# Binder design against a DUF1697 domain-containing protein

The target is a DUF1697 domain-containing protein from Bacteroidota.

Target sequence: MKQVYIILLRAVNVSGKNIIKMADLKQQLELAGFGQVRTYIQSGNILLETDMTREKLGEEIRRIILEYFSLDIGVFVLTRDLLEKALAGNPFPPDAAPNRVFITFLNAPPAAESISKLRQIDLGEDLYVLNGKVLYFYLPGGMATSKLSNNFFEQKLKVRSTGRNLNTVQKLLSLL

Starting minibinder sequence: NKRREEILRKFEAAKAAKTKVEFVDRFADLAAIGGESEELEEMKIYLIELLLKRYKDPEIASFLTEYFL

Predicted structure:
Amino acid sequence: MKQVYIILLRAVNVSGKNIIKMADLKQQLELAGFGQVRTYIQSGNILLETDMTREKLGEEIRRIILEYFSLDIGVFVLTRDLLEKALAGNPFPPDAAPNRVFITFLNAPPAAESISKLRQIDLGEDLYVLNGKVLYFYLPGGMATSKLSNNFFEQKLKVRSTGRNLNTVQKLLSLL
Amino acid sequence: NKRREEILRKFEAAKAAKTKVEFVDRFADLAAIGGESEELEEMKIYLIELLLKRYKDPEIASFLTEYFL
Repeated sequence: MKQVYIILLRAVNVSGKNIIKMADLKQQLELAGFGQVRTYIQSGNILLETDMTREKLGEEIRRIILEYFSLDIGVFVLTRDLLEKALAGNPFPPDAAPNRVFITFLNAPPAAESISKLRQIDLGEDLYVLNGKVLYFYLPGGMATSKLSNNFFEQKLKVRSTGRNLNTVQKLLSLL
Repeated sequence: NKRREEILRKFEAAKAAKTKVEFVDRFADLAAIGGESEELEEMKIYLIELLLKRYKDPEIASFLTEYFL
């Protein structure tokens, strides 16, 4: 039974490095036989249909990217249900500016020790909420002065992760 | 058109920023317009490179790339 999946790519970027042209990736995925392939913005968001399992899909996407682009990129495969639950689980009030609210998807739930150590770090006015493998954060003072980032959470929680701002998550869901 | 005029205004506002905080906020305003436009993507890449030149902050540049590009 075919399902629609959302794939988020974890790109390690200094500007202009490790770039995957999304049009080229779309073409390679179409050549590999995936249905209804769409991409959204440069941050590595892909929608496609397949009857592969979620796990096999992640492995195949990583293999295609390595083979055709020579990059070993983290691949996060989401379902509609996971994306809907992530968006519904946003703990921040509706008047929080959407370009200051972020959703980060983890590859595994962090160890309790890592969570406890993270809670001891002074983050000023910045807020985060971890719910299983989904981490939300809100930067009321903006991004320029914050400690929070995908790299920060990966380091402190000892997981792999990728994130998108709230607007992107909302848009991805609307495209399904 | 009005959308392109809005994009240009936000792009110019980001370039004209006097502080890193203002620059990043104006970048986020531009990125929030959304849509799939090569011109908009090139503008965002240009601004991230400009941020690196002016403020020498690779951590913020990485953040903007991850969450907004």

Every structure and binding effect described here is predicted by computation, not measured.

## E36->D/Y67->K/L69->K

Compared with the starting design, our initial reference, the modelled interaction gets much weaker, with no reliable pose. In the reference, binder E36 rests against target Y40, and binder L69 makes a backbone hydrogen bond to S43. Binder Y67, in helix 4, lies against target F102, F137, N150, G163 and R164 and hydrogen-bonds to T104 and N165. Lysine probably suits this partly aromatic site poorly, though the replacements cannot be separated.

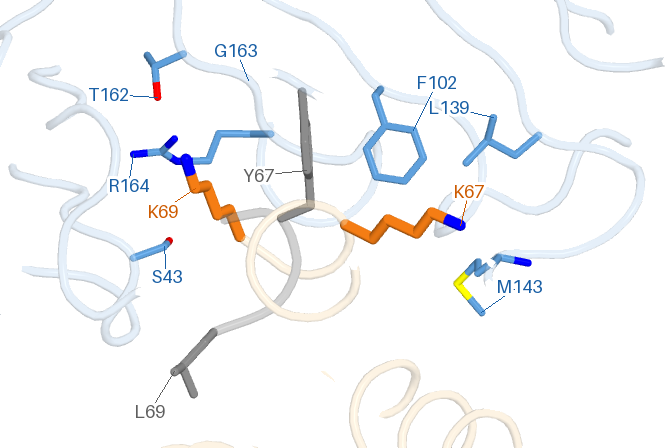
Y67->K/L69->K near target S43, F102 and R164, with old side chains gray, new ones orange and target residues blue. The close-ups each come from a single predicted structure, whose polar contacts are dashed; the discussion ignores those that don't recur across predictions.

## E41->D/E49->K/F63->I

This variant is predicted to impair binding severely and has no dependable placement. Binder E41 originally only grazes the target and E49 makes no lasting contact, whereas F63 sits among target F102, F137, L139, M143 and S149. The likeliest explanation is that smaller, branched isoleucine fills this largely hydrophobic patch badly.

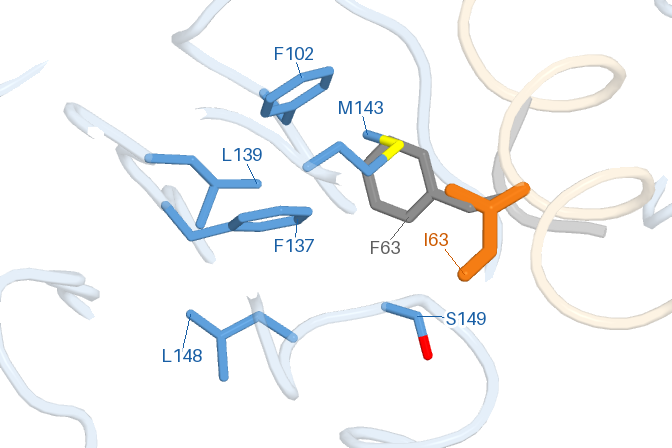
F63->I with target F102, F137, L139 and M143.

## I60->V/S62->T/F63->Y

The modelled interface deteriorates sharply, leaving the pose uncertain. In the reference, binder I60 contacts target A144 and S62 brushes N151. Tyrosine keeps the ring at binder position 63 but adds a hydroxyl that may be costly to bury, although the other replacements could contribute.

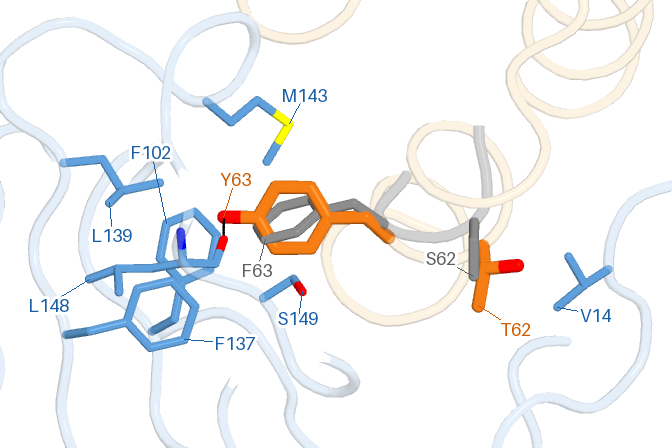
F63->Y/S62->T with target V14, F102, F137 and M143.

## I45->Q

This replacement in helix 3 is predicted to be neutral. Glutamine, like isoleucine, only skims target Q42, so there seems little to lose here. Binder I60 picks up contact with target M143, but the reference stays.

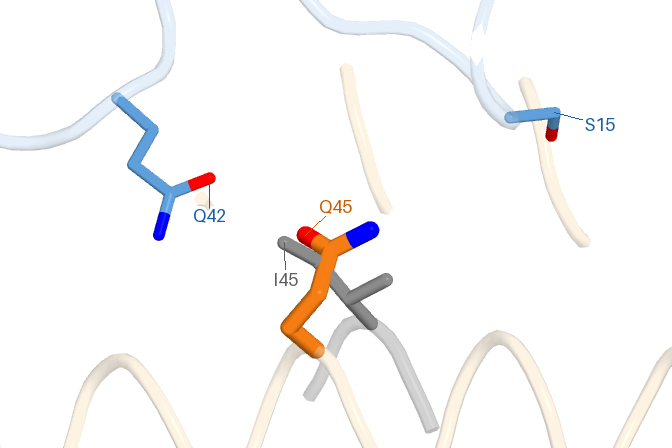
I45->Q beside target S15 and Q42.

## A14->V/K56->G

The modelled interaction is essentially unchanged. Neither binder position, one in helix 1 and the other in a loop, engages the target steadily before or after, which probably explains the tolerance. Neither replacement is kept.

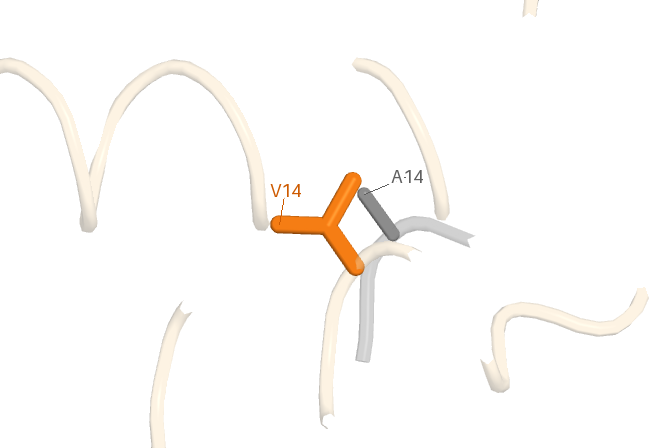
A14->V, with no target residue close enough to draw.

## A28->G

Predicted binding stays about the same. In helix 2, binder A28 lightly touches target N99 and M143, while glycine makes a backbone hydrogen bond to N99. Binder L52 also reaches target S15. These new contacts bring no net benefit, so alanine stays.

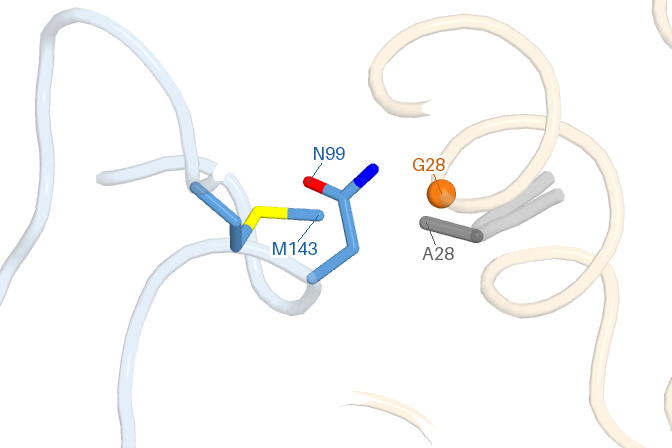
A28->G near target N99 and M143.

## E36->M

The modelled interface holds steady, and the reference remains. Methionine in this binder loop leans on target Y40 just as glutamate does, suggesting that the contact needs no negative charge.

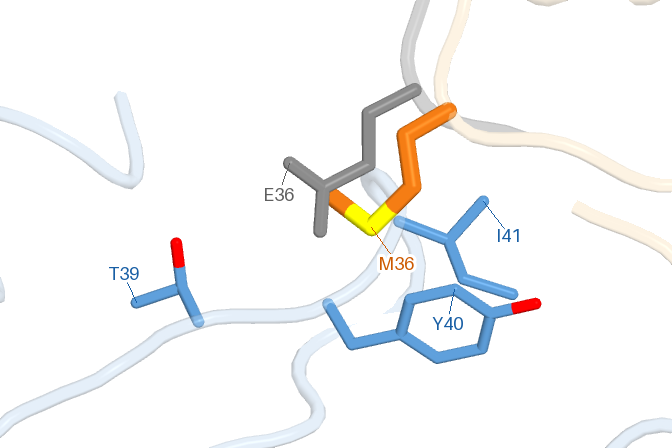
E36->M with target T39, Y40 and I41.

## F63->W/E66->D

This pair is predicted to be strongly deleterious, and no trustworthy pose emerges. Tryptophan may be too bulky for the patch that binder F63 occupies. Binder E66 originally forms a salt bridge with target R10, hydrogen-bonds to T162 and touches N150, and aspartate has less reach. Either replacement, or both, could be responsible.

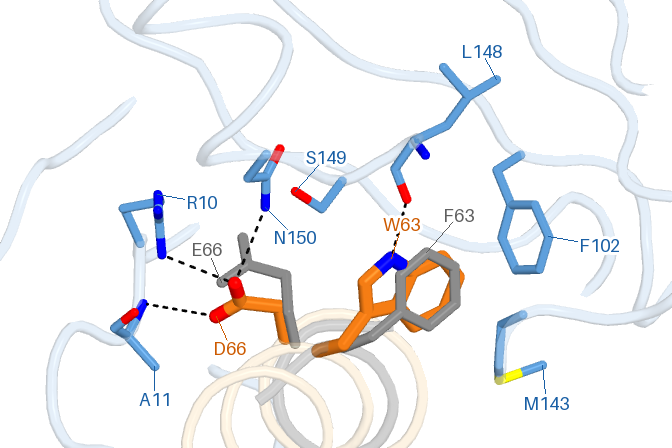
F63->W/E66->D with target R10, F102, M143 and N150.

## A32->D

The modelled interaction gets stronger. Binder A32, in helix 2, hardly reaches target N167, whereas aspartate hydrogen-bonds to it and rests against N99. A short carboxylate can accept hydrogen bonds from asparagine amides, as a methyl group cannot, which plausibly explains the gain. This variant becomes the reference.

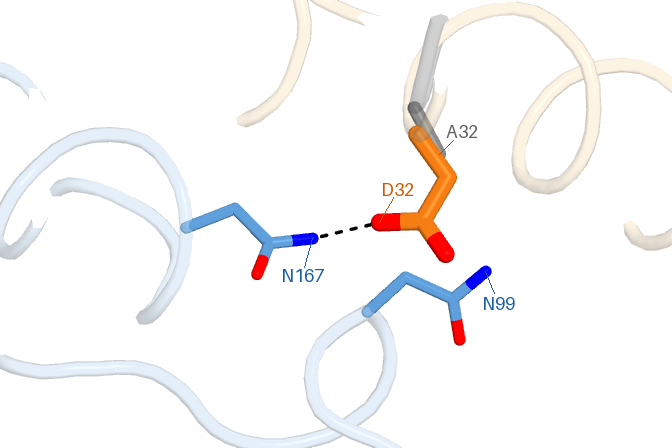
A32->D with target N99 and N167.

## E36->R/E66->D

These replacements are predicted to impair binding and are dropped. Binder R36 touches target I41 as well as Y40. Binder D66 keeps the R10 salt bridge and gains a backbone hydrogen bond with R164, but loses glutamate's hydrogen bonds to N150 and T162. Binder F63 gains contact with target L148, while L69 loses its backbone bonds to Q42 and S43. The shorter acid may loosen the binder's C-terminal end, though arginine could share the blame.

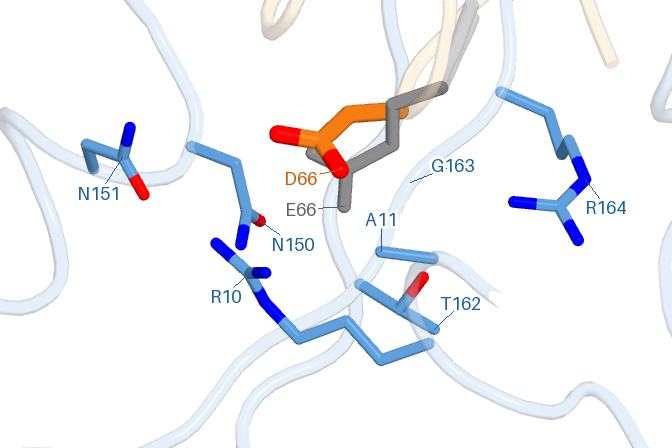
E66->D with target R10, N150, T162 and R164.

## E36->D/L69->G

The modelled interface improves, and both replacements enter the reference. Binder D36 adds target I41 to the existing Y40 contact. Binder G69 retains the backbone hydrogen bonds to Q42 and S43, which need no leucine side chain. New hydrogen bonds link binder G35 to target Y40 and binder E41 to the Q42 backbone. The region around target Y40 seems better seated, but neither replacement can be credited alone.

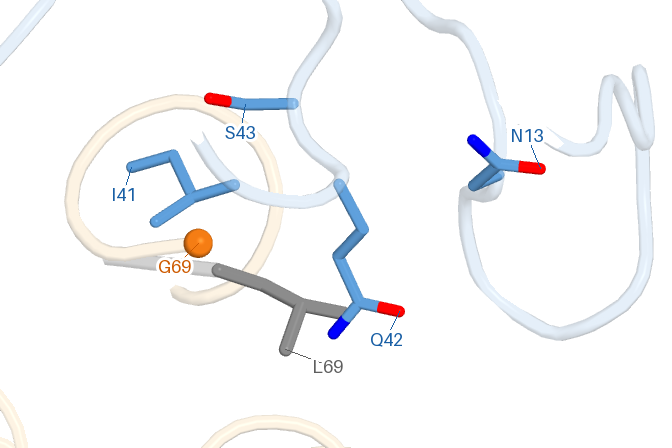
L69->G near target N13, I41, Q42 and S43.

## I45->Q

On the updated reference, the modelled interaction gets far weaker. Binder I45 now lies against target Q42; glutamine touches both Q42 and K21, and the pose shifts. Binder D32 trades its hydrogen bond with target N167 for one with N165, G35 loses Y40, and V24 loses A144. New bonds from binder E41 and K44 to Q42 apparently do not compensate. Since the same replacement was neutral earlier, its effect seems to depend on context.

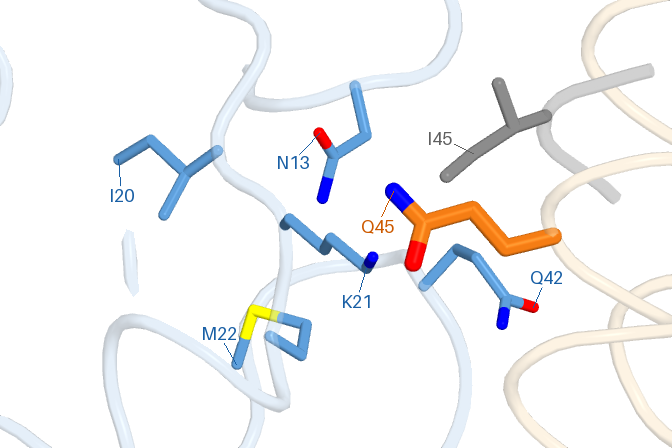
I45->Q with target K21 and Q42, the old binder overlaid on the new pose.

## E41->Q/I45->Q/E49->D

Together these are predicted to be neutral, so the reference stands. Binder Q41 keeps contact with target I41 but loses the bond to the Q42 backbone, while D36 gains one to the I41 backbone. Binder Q45 just brushes target N13 and Q42, and position 49 stays unengaged. The contacts do not show why Q45 is tolerated in this company.

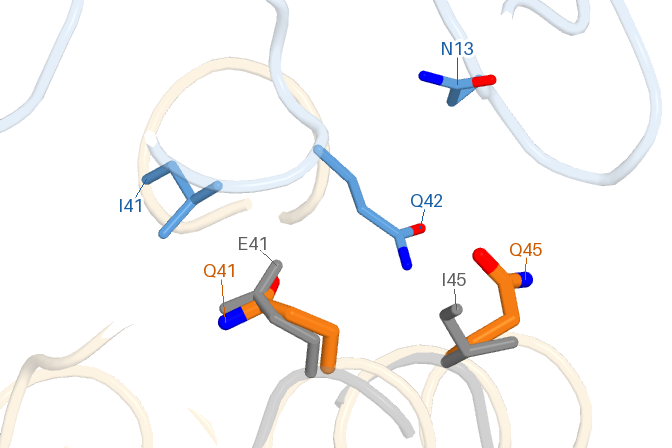
E41->Q/I45->Q near target N13, I41 and Q42.

## G35->I/S62->Y/F68->L

The modelled interface deteriorates greatly. Binder F68 contacts target N99, F102, M143 and N165, but leucine retains only N165. Binder I35 loses glycine's backbone bond to target Y40, although G34 makes one instead, and Y62 settles against target V14, which serine merely grazes. Losing the ring at 68 is a plausible cause, as is putting a branched residue in the glycine loop.

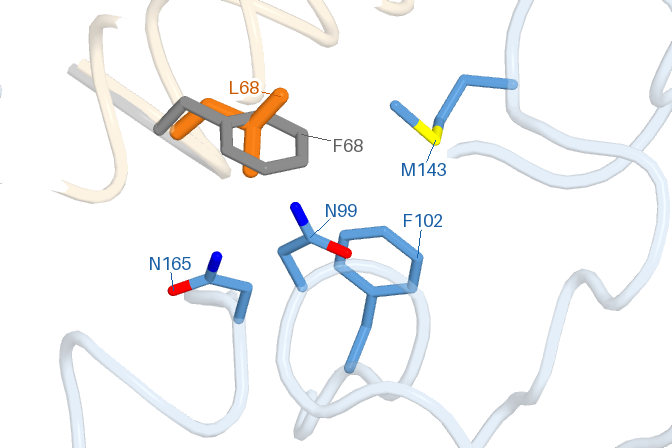
F68->L with target N99, F102, M143 and N165.

## I60->L

Predicted binding hardly moves, and isoleucine stays. This helix 4 side chain switches from target M143 to A144, while binder D32 adds a hydrogen bond to target N99. Exchanging one small hydrophobic contact for another looks like an even trade.

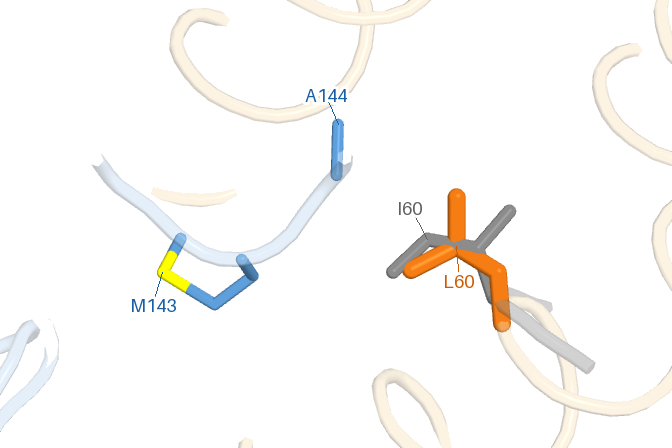
I60->L beside target M143 and A144.

## F27->Y

This replacement is predicted to be highly deleterious, with no credible pose. Binder F27 has no persistent target contact, so the interface does not explain the result. The added hydroxyl might disturb the binder's own core.

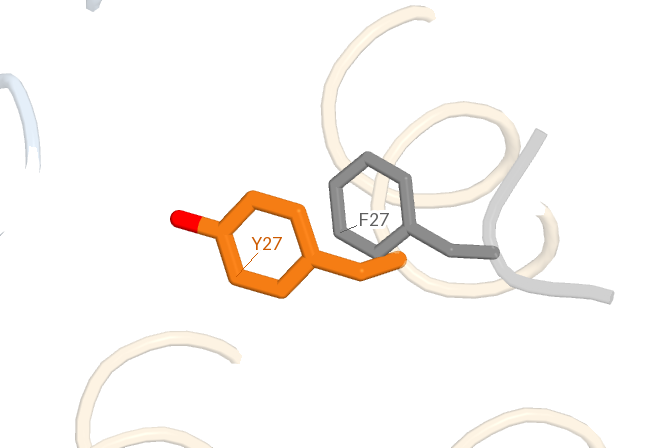
F27->Y, with no target residue near enough to show.

## E49->D

The modelled interaction is about as strong as before, so the reference is retained. Binder E49 has no stable target partner, and aspartate only skims target S15. Either acid appears acceptable at this peripheral helix 3 position.

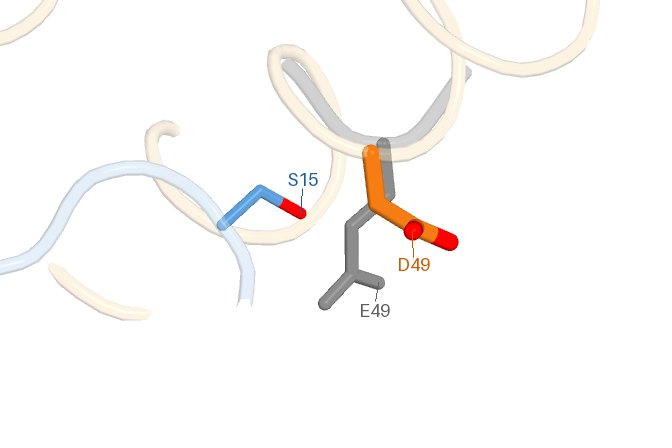
E49->D near target S15.

## E41->Q/I60->L/S62->E

This combination is predicted to improve binding and becomes the reference. Where binder S62 only brushes target V14, glutamate forms a salt bridge with R10, hydrogen-bonds to N151 and lies against A11 and V14. Binder L60 covers both M143 and A144, and Q41 contacts target I41 and Q42 without glutamate's hydrogen bond. Binder D32 and D36 gain bonds to target N99 and the I41 backbone, respectively, while I45 leaves Q42.

A long acid reaching an arginine is the most plausible source of the gain, since the other replacements appeared in neutral variants. However, S62->E is never tested alone.

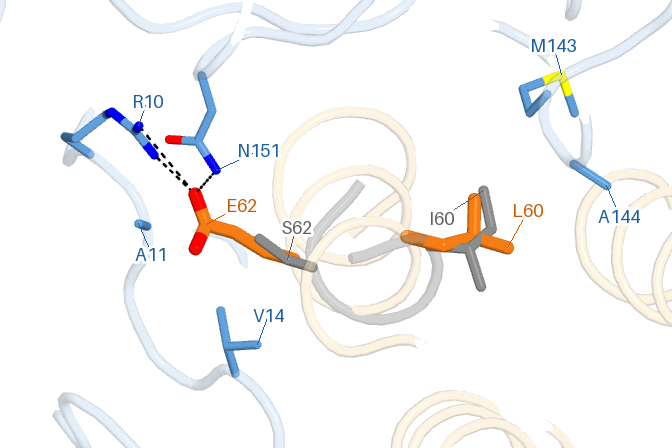
S62->E/I60->L with target R10, V14, M143, A144 and N151.

## What this target wants from a binder

The best design carries A32->D/E36->D/E41->Q/I60->L/S62->E/L69->G. Its predicted binding is far better than the starting design's, with a confidently modelled interface.

Best sequence: NKRREEILRKFEAAKAAKTKVEFVDRFADLADIGGDSEELQEMKIYLIELLLKRYKDPELAEFLTEYFG

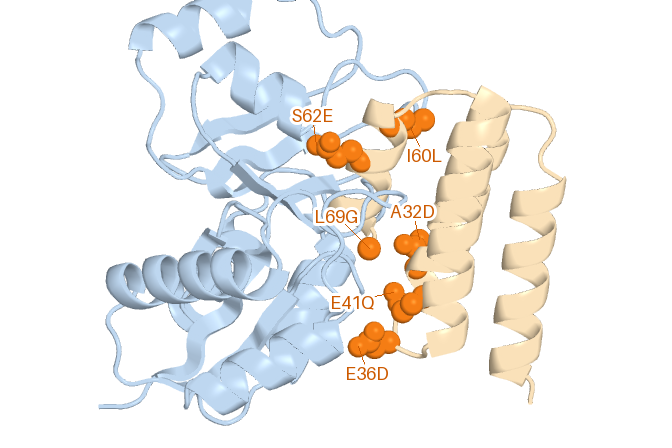
The final complex, with the target pale blue, the binder pale orange and side chains differing from the start as orange spheres.

The predictions favor an aromatic cluster on helix 4, with binder F63, Y67 and F68 surrounding target F102 and Y67 hydrogen-bonding to T104. Aliphatic side chains at binder positions 24 and 60 cover target M143 and A144.

Around this cluster, they favor acids of suitable reach. Binder E62 and E66 pair with target R10, E66 also with R164, and D25 with R100, while the shorter D32 hydrogen-bonds to N99 and N167. Binder G35, D36, Q41 and G69 hold target Y40, I41 and Q42, largely through hydrogen bonds involving backbone atoms.

The predictions argue against replacing binder F63, Y67, F68 or G35, or shortening E66, although each was changed only alongside other positions. They also favor leaving F27 intact despite its lack of target contacts, and avoiding glutamine at 45, which is neutral at best and sharply deleterious in one context.